# Reading a Three-Helix Binder on Holo-[acyl-carrier-protein] Synthase

Our target is bacterial holo-[acyl-carrier-protein] synthase, the enzyme that loads the phosphopantetheine arm onto acyl carrier protein. Our binder is a minibinder of 88 residues. No experiment stands behind what follows: the structures are computed, and each effect on binding is a model's prediction.

Target sequence: MAVIGVGIDVCDLDRFAASMERTPGLRDRLFTPAEAARPLASLAARFAAKEALAKALGAPAGLAWHDAEVFSEESGRPRFDLRGTVRARADQLGVVHVHVSLSHDAGIASAVVVLES

Starting binder sequence: MSDDDDIDGFSWDAIDNRDRMLAMLAVAMRAIVRLFVDLGLLDRDVRARIIDLLEAQMNRQFRDPENRRIAKEEIKEFRDYLHREFDR

Structure prediction before any mutation:
Amino acid sequence: MAVIGVGIDVCDLDRFAASMERTPGLRDRLFTPAEAARPLASLAARFAAKEALAKALGAPAGLAWHDAEVFSEESGRPRFDLRGTVRARADQLGVVHVHVSLSHDAGIASAVVVLES
Amino acid sequence: MSDDDDIDGFSWDAIDNRDRMLAMLAVAMRAIVRLFVDLGLLDRDVRARIIDLLEAQMNRQFRDPENRRIAKEEIKEFRDYLHREFDR
Repeated sequence: MAVIGVGIDVCDLDRFAASMERTPGLRDRLFTPAEAARPLASLAARFAAKEALAKALGAPAGLAWHDAEVFSEESGRPRFDLRGTVRARADQLGVVHVHVSLSHDAGIASAVVVLES
Repeated sequence: MSDDDDIDGFSWDAIDNRDRMLAMLAVAMRAIVRLFVDLGLLDRDVRARIIDLLEAQMNRQFRDPENRRIAKEEIKEFRDYLHREFDR
């Protein structure tokens, strides 16, 4: 296994909830329609996952939020579906596999992303 | 993701409460262990890099010197735990 990039992020659920209430369009800006209906804790974890992914990709300018969609496999395991700007960056780096782990508890959501060639 | 300054309402660097810092560390560490177990990412160099990134993120978020010291101690204990669980 050849690791190309690694990222980690955490999201405070109370602060995340406050931001969503304060800015009504923010949810639709951050999340695809498929993601947006999920509960707050799930959305916070997905936000952390997208931030961790961006860090793993070297934090380039111009990555679009909707180009990195998080979905759940039948097992419940989270996965990224990468498209557009995010797919282009991943391809530029030679990424073949994207691994993500999510957790939340005690008002905190977290994500770890590993990019493998 | 994008360079988006209008999402500053959940900036991590405003959290300098010790109990919250410890909760964030515990949650992140649990996610890291789950990744290592579920995906078999047991290469020592990969584990070390992920832990270094956690420490770097905690240093960016927590500015109080005592909180930073405590976070460093917690991360050291986590490294020792991982060594015992995944190294020979």

How does the starting design sit? Three helices lie against the target. In helix 2, the binder's Arg20 forms salt bridges with the target's Asp12 and Asp14, Arg30 forms one with Asp105, and Leu35 rests on Ser101, Val112 and Val114. Helix 3 sets Ile50, Leu53 and Leu54 against the target's Val6 and Ile8. At the front end, the binder's Met1, Ile7 and Phe10 meet a patch that includes the target's Phe47 and Trp65.

A mutation such as p.Trp12Asn always refers to the binder: Trp at position 12 becomes Asn. Each variant is compared with the parent sequence, the best design at that point.

## p.Trp12Asn with p.Arg30Asp

Trp12, in a loop, lies against the target's Asp9 and Val10. Arg30, on helix 2, holds its salt bridge with the target's Asp105. What happens when a large aromatic becomes a small polar residue and a positive charge becomes negative?

Result: the predicted effect is neutral, and the parent sequence stays. Asn12 keeps no lasting contact, while Asp30 hydrogen-bonds to the target's Ser103. Perhaps that new bond offsets the lost salt bridge, though the pair cannot be separated.

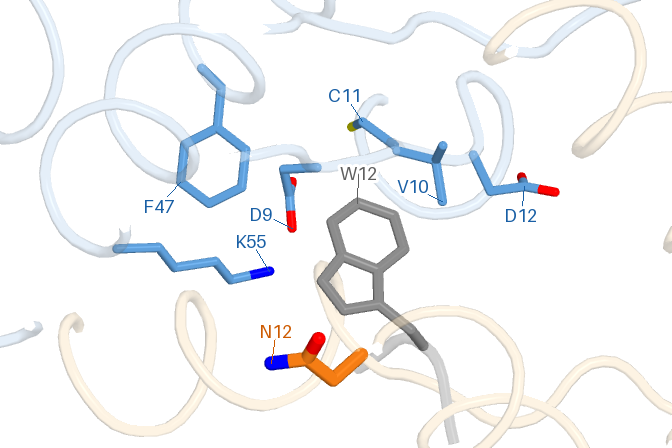
Close-up of p.Trp12Asn, old side chain gray, new one orange and target residues blue, including Asp9, Val10 and Asp12. The close-ups each come from a single predicted structure, whose polar contacts are dashed; some don't hold up in repeat predictions, and the text doesn't count them.

## p.Phe10Met with p.Met24Leu

Phe10 nestles among the target's Arg15, Phe16, Ser19, Leu26 and Phe47. Met24, on helix 2, touches Val10 and Ile108. Can other hydrophobic side chains do the same work?

Result: this variant ranks level with the parent sequence, which is kept. Met10 still reaches the target's Phe16, Ser19 and Phe47, and Leu24 still meets Val10. Retained hydrophobic character plausibly explains the tie, even with fewer contacts.

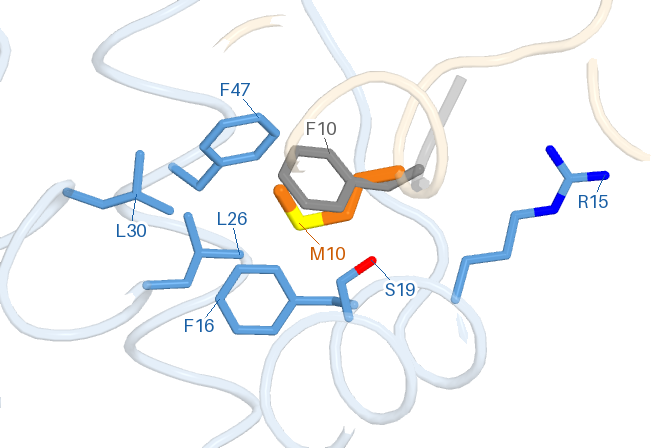
Close-up of p.Phe10Met beside the target's Arg15, Phe16, Ser19, Leu26, Leu30 and Phe47.

## p.Arg34Lys

Arg34, on helix 2, hydrogen-bonds to the target's backbone at Leu102. Does a positive charge suffice here, or does the arginine itself matter?

Result: no real change is predicted, so the parent sequence carries on. Lys34 loses that hydrogen bond and only grazes the target's Ser101. Elsewhere, the binder's Arg49 gains a hydrogen bond to the backbone of Val3, which may compensate.

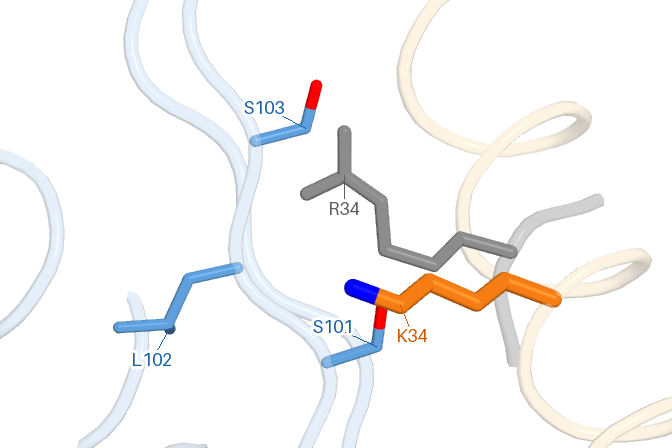
Close-up of p.Arg34Lys near the target's Ser101, Leu102 and Ser103.

## p.Asp4Glu

Asp4 sits on helix 1 without a lasting target contact. Would a longer acid find something to hold?

Result: the variant is predicted to be on a par with the parent sequence, which remains in place. Glu4 comes only lightly near the target's Arg29 and Trp65. An acid near an arginine is reasonable chemistry, but so loose a contact probably adds little.

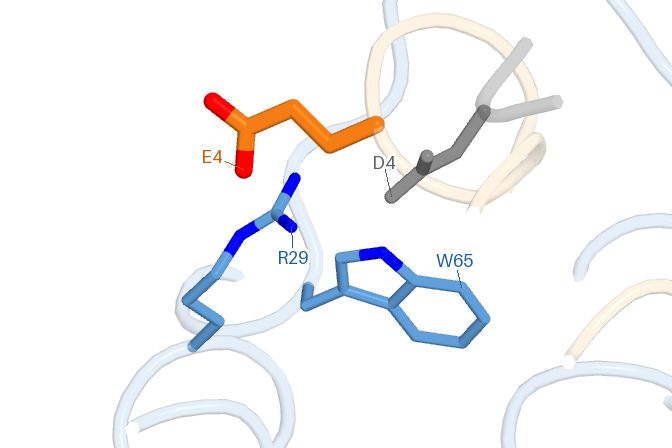
Close-up of p.Asp4Glu with the target's Arg29 and Trp65.

## p.Arg30His with p.Leu53Tyr

Arg30 again starts from its salt bridge with the target's Asp105. Leu53, on helix 3, lies against Val6. How does the interface take a histidine at one site and a bulky, partly polar tyrosine at the other?

Result: the variant ranks far lower, and both mutations are dropped. The model finds no binding position it can trust, so there are no new contacts to interpret. Tyrosine's extra size may be hard to fit at position 53, but the blame cannot be assigned to either mutation.

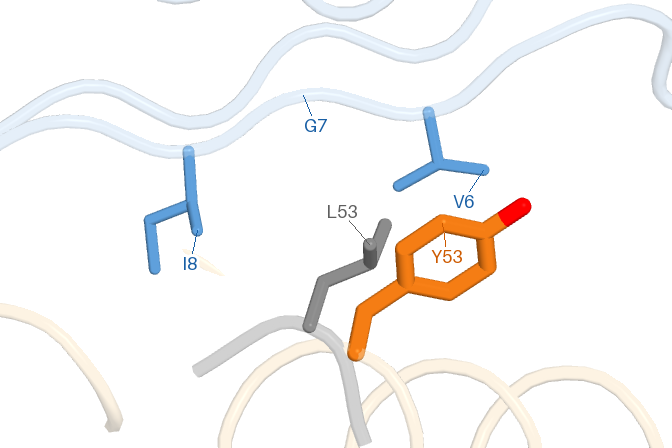
Close-up of p.Leu53Tyr, the variant laid onto the earlier design's pose, with the target's Val6, Gly7 and Ile8.

## p.Asp4Ala

Asp4 returns, still without a lasting contact. What if its charge is removed altogether?

Result: the predicted effect is nil, and the parent sequence is unchanged. Ala4 touches the target no more than Asp4 does. A side chain that takes no part in the interface can plausibly be trimmed at little cost.

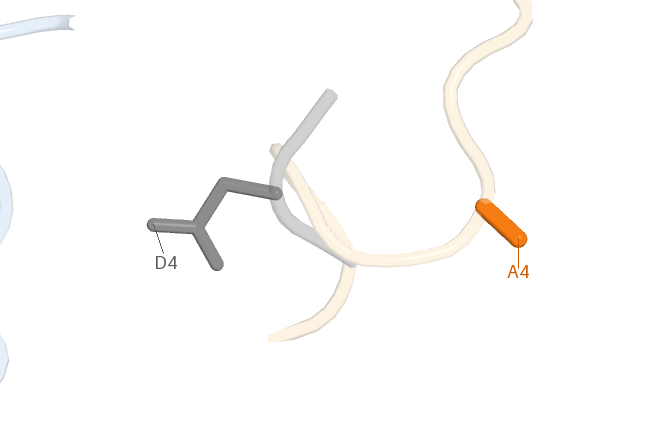
Close-up of p.Asp4Ala, the old binder laid onto the new pose, with no target residue close enough to be drawn.

## p.Asp4Asn with p.Arg30Phe

Here Asp4 loses its charge but keeps a similar size, while Arg30 gives up its salt bridge with the target's Asp105 for an aromatic ring. Does the interface notice?

Result: the two designs rank about equally, and the parent sequence stands. Asn4 makes no lasting contact and Phe30 merely brushes the target's Ser103. The salt bridge at position 30 therefore seems to contribute little to the prediction.

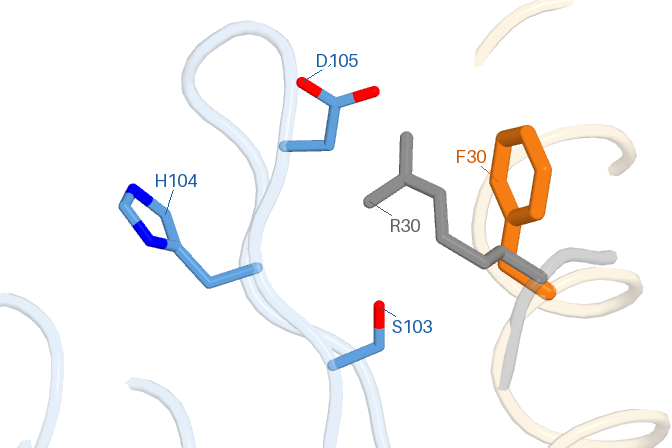
Close-up of p.Arg30Phe near the target's Ser103, His104 and Asp105.

## p.Leu35Ala

Leu35, on helix 2, covers the target's Ser101, Val112 and Val114. What does cutting it back to a single methyl group do?

Result: the variant ranks higher and becomes the new parent sequence. Ala35 keeps only Val112, while the binder's Leu39 gains contact with Val114 and Trp12 gains Arg15 and Phe16. A smaller side chain may let its neighbors settle better against the target.

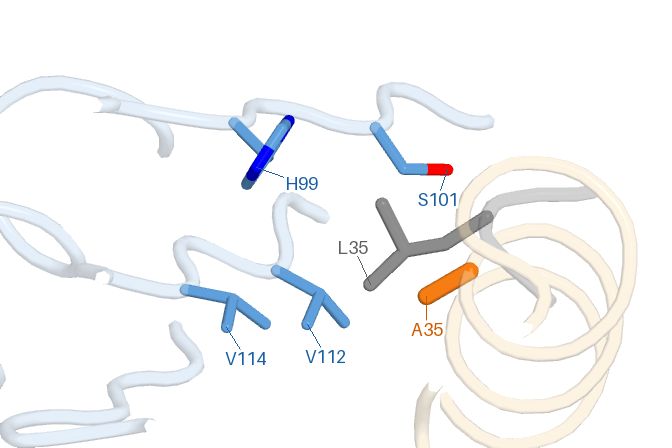
Close-up of p.Leu35Ala with the target's His99, Ser101, Val112 and Val114.

## p.Asp8Ile with p.Phe10Arg

In the new parent sequence, Asp8 on helix 1 lightly touches the target's Ala59, Pro60 and Ala61. Phe10 contacts Leu26, Phe47 and Trp65. What follows when the acid turns greasy and the aromatic turns charged?

Result: the predicted effect is strongly negative, and neither mutation is kept. No trustworthy binding position emerges. Placing a charge where Phe10 meets hydrophobic residues is a likely problem, yet p.Asp8Ile may share the blame.

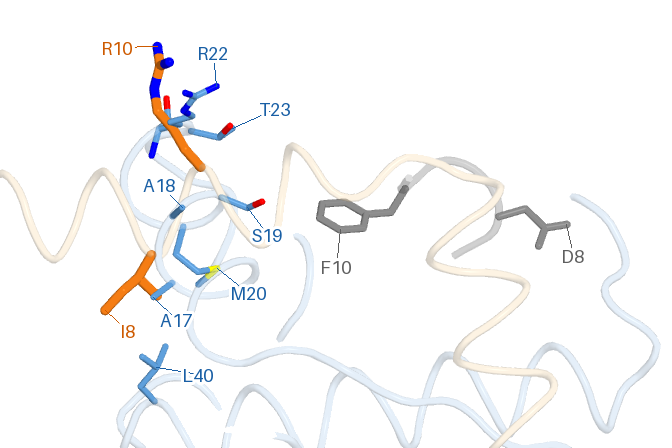
Close-up of p.Asp8Ile and p.Phe10Arg, the variant laid onto the earlier design's pose, with target residues including Ser19, Arg22 and Thr23.

## p.Ala31Arg with p.Leu39Met

Ala31, on helix 2, only skims the target's Ser101, Ser103, Ser110 and Val112. Leu39 rests on His99 and Val114. Is there room for a long charged residue and a more flexible hydrophobic one?

Result: this variant ranks much higher, and both mutations enter the parent sequence. Arg31 hydrogen-bonds to the target's Ser101 and Ser103 and also contacts Leu102, Ser110 and Ala111. Met39 adds Val100 and Ser101. A long polar side chain suits a surface lined with serines, although Met39 may contribute too.

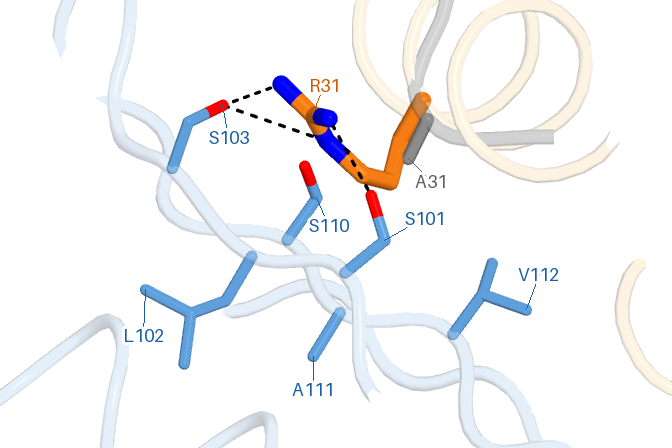
Close-up of p.Ala31Arg with the target's Ser101, Ser103, Ser110 and Ala111.

## p.Arg31Gln

Arg31 now bonds to the target's two serines, Ser101 and Ser103. Is its charge needed, or only its ability to hydrogen-bond?

Result: the outcome is a predicted tie, and Arg31 stays. Gln31 keeps the hydrogen bonds to both serines and adds one to the backbone of Ser101. Hydrogen bonding appears to matter more here than positive charge.

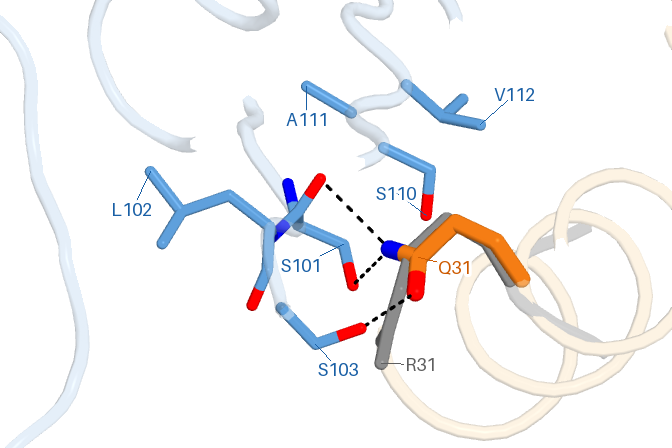
Close-up of p.Arg31Gln with the target's Ser101, Ser103, Ser110 and Ala111.

## p.Arg31Tyr

The same Arg31, with the same serine contacts, is exchanged for an aromatic ring bearing a hydroxyl. Can it fill the role?

Result: the variant ranks lower, so the parent sequence keeps Arg31. Tyr31 lies against the target's Ser103 and Asp105, without the hydrogen bonds to Ser101 and Ser103. Their loss is the likeliest reason.

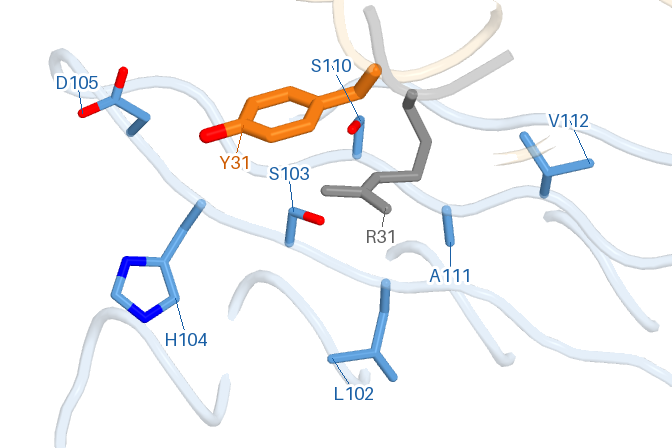
Close-up of p.Arg31Tyr with the target's Ser103, Asp105, Ser110 and Ala111.

## p.Arg20Ile with p.Leu54Glu

Arg20, on helix 2, forms a salt bridge with the target's Asp12. Leu54, on helix 3, sits against Ile8. What if the charged site becomes greasy and the greasy site charged?

Result: a large negative effect is predicted, and both mutations are left behind. The model cannot place the binder with confidence. Each change clashes with its surroundings in polarity, so either or both could be responsible.

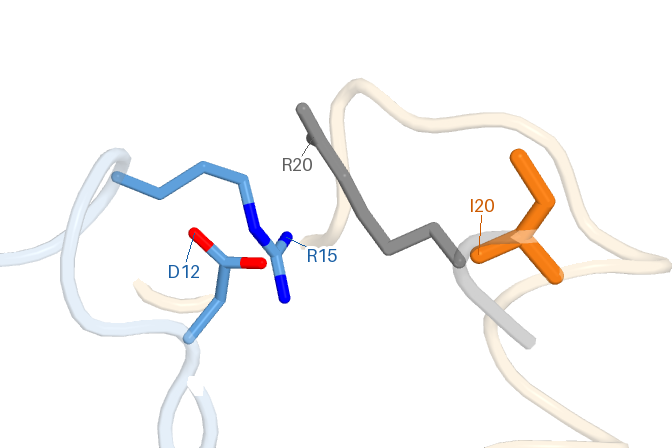
Close-up of p.Arg20Ile with the target's Asp12 and Arg15.

## p.Ile7Val with p.Arg31Glu

Ile7, on helix 1, lightly touches the target's Trp65, and Arg31 holds its serine contacts. How do a slight trim and a reversal of charge fare together?

Result: the variant ranks far lower, and the parent sequence is retained. Val7 meets the target's Leu26 and Trp65, and Glu31 still hydrogen-bonds to Ser101 and Ser103. Since those bonds survive, the negative charge in a region that includes the target's Asp105 is a suspect, not a proven cause.

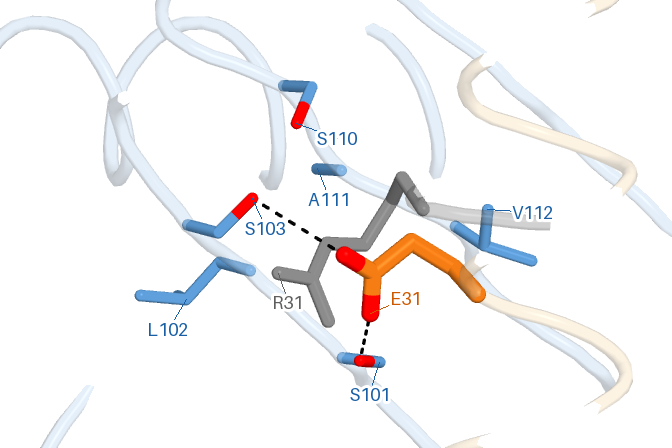
Close-up of p.Arg31Glu with the target's Ser101, Ser103, Ser110 and Val112.

## p.Arg20Tyr with p.Leu53Ile

Arg20 pairs with the target's Asp12, while Leu53 touches Val6 and Gly7. Can a neutral ring and a reshaped hydrophobic residue stand in?

Result: the predicted effect is heavily negative, and neither mutation is adopted. Tyr20 still hydrogen-bonds to Asp12 but cannot form the salt bridge, and Ile53 loses Gly7. The lost charge pairing is one plausible reason, though the two mutations remain entangled.

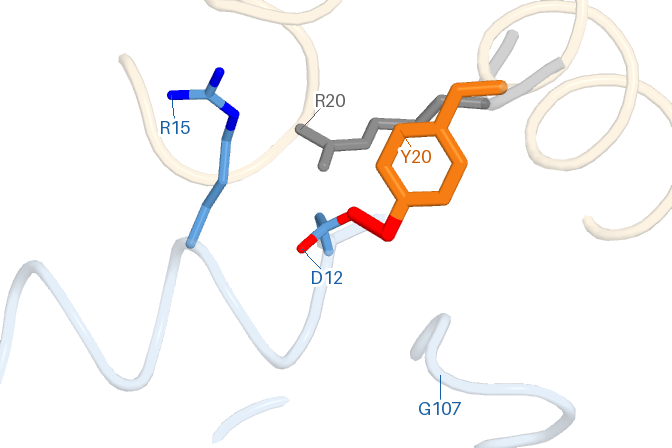
Close-up of p.Arg20Tyr with the target's Asp12, Arg15 and Gly107.

## p.Ile7Val with p.Trp12Phe

Ile7 only brushes the target's Trp65. Trp12 now contacts Arg15, Phe16, Ser19 and Phe47. What does shrinking both hydrophobic residues do?

Result: the variant ranks higher, and both mutations join the parent sequence. Val7 lightly meets the target's Phe47, while Phe12 has no lasting contact. The contacts do not explain this gain.

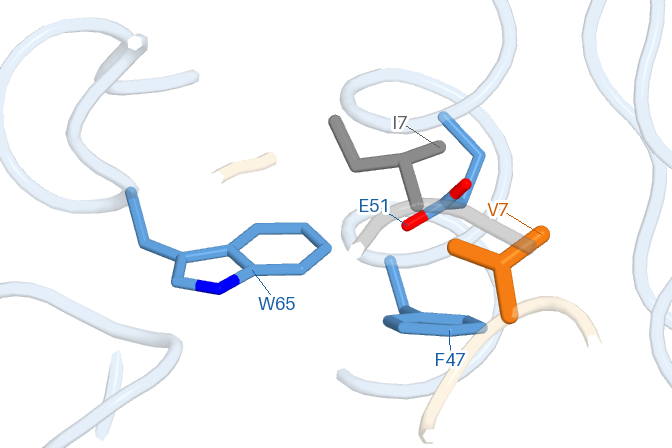
Close-up of p.Ile7Val, the old binder laid onto the new pose, with the target's Phe47, Glu51 and Trp65.

## p.Phe10Gly with p.Val46Glu

Phe10 now only grazes the target's Arg15 and Ser19. Val46, on helix 3, lies against Val3. What happens if the ring disappears and an acid replaces the valine?

Result: the variant ranks far lower, and the parent sequence stands. The binder shifts, Arg20 loses its contacts with Asp12, and Glu46 ends up near the target's Glu116. Repulsion between like charges may contribute, but p.Phe10Gly cannot be cleared.

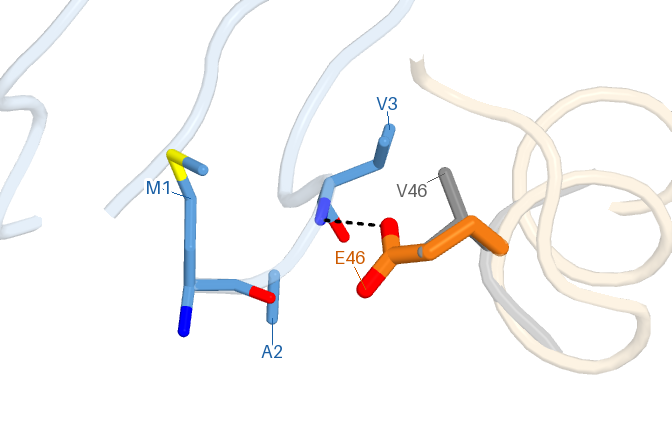
Close-up of p.Val46Glu, the old binder laid onto the new pose, with the target's Met1, Ala2 and Val3.

## The final design

The best design carries p.Ile7Val, p.Trp12Phe, p.Ala31Arg, p.Leu35Ala and p.Leu39Met. It is predicted to rank far higher than the start, with a confidently modelled interface.

Final binder sequence: MSDDDDVDGFSFDAIDNRDRMLAMLAVAMRRIVRAFVDMGLLDRDVRARIIDLLEAQMNRQFRDPENRRIAKEEIKEFRDYLHREFDR

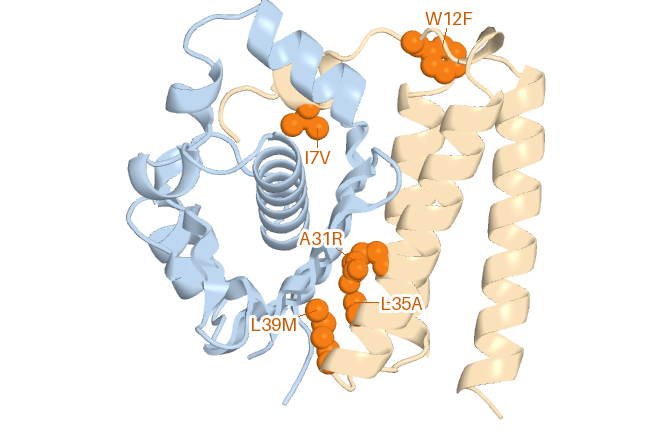
The whole final complex, target pale blue and binder pale orange, with side chains that differ from the start as orange spheres.

## What this target wants from a binder

The predictions favor a helix 2 that hydrogen-bonds to the target's Ser101 and Ser103. At position 31, arginine or glutamine serves; tyrosine ranks lower, and glutamate fares badly in a paired variant. Small alanine suits position 35, and methionine at 39 belongs to a successful pair.

Keeping Arg20 opposite the target's Asp12 looks prudent, since both variants that replace it rank far lower, each with a second mutation. The same caution covers helix 3: Val46, Leu53 and Leu54 face the target's Val3, Val6, Gly7 and Ile8, and the predictions favor leaving them hydrophobic, without added acid or bulk. Even isoleucine at 53 appears in a failed pair.

Position 10 tolerates methionine, while arginine and glycine appear only in poorly ranked pairs. Position 4 is permissive, and Arg34 accepts lysine. Arg30's salt bridge seems dispensable, as aspartate and phenylalanine both appear in neutral variants. The broad lesson is to match polarity to the surface beneath, and not to assume that more contact means a better prediction.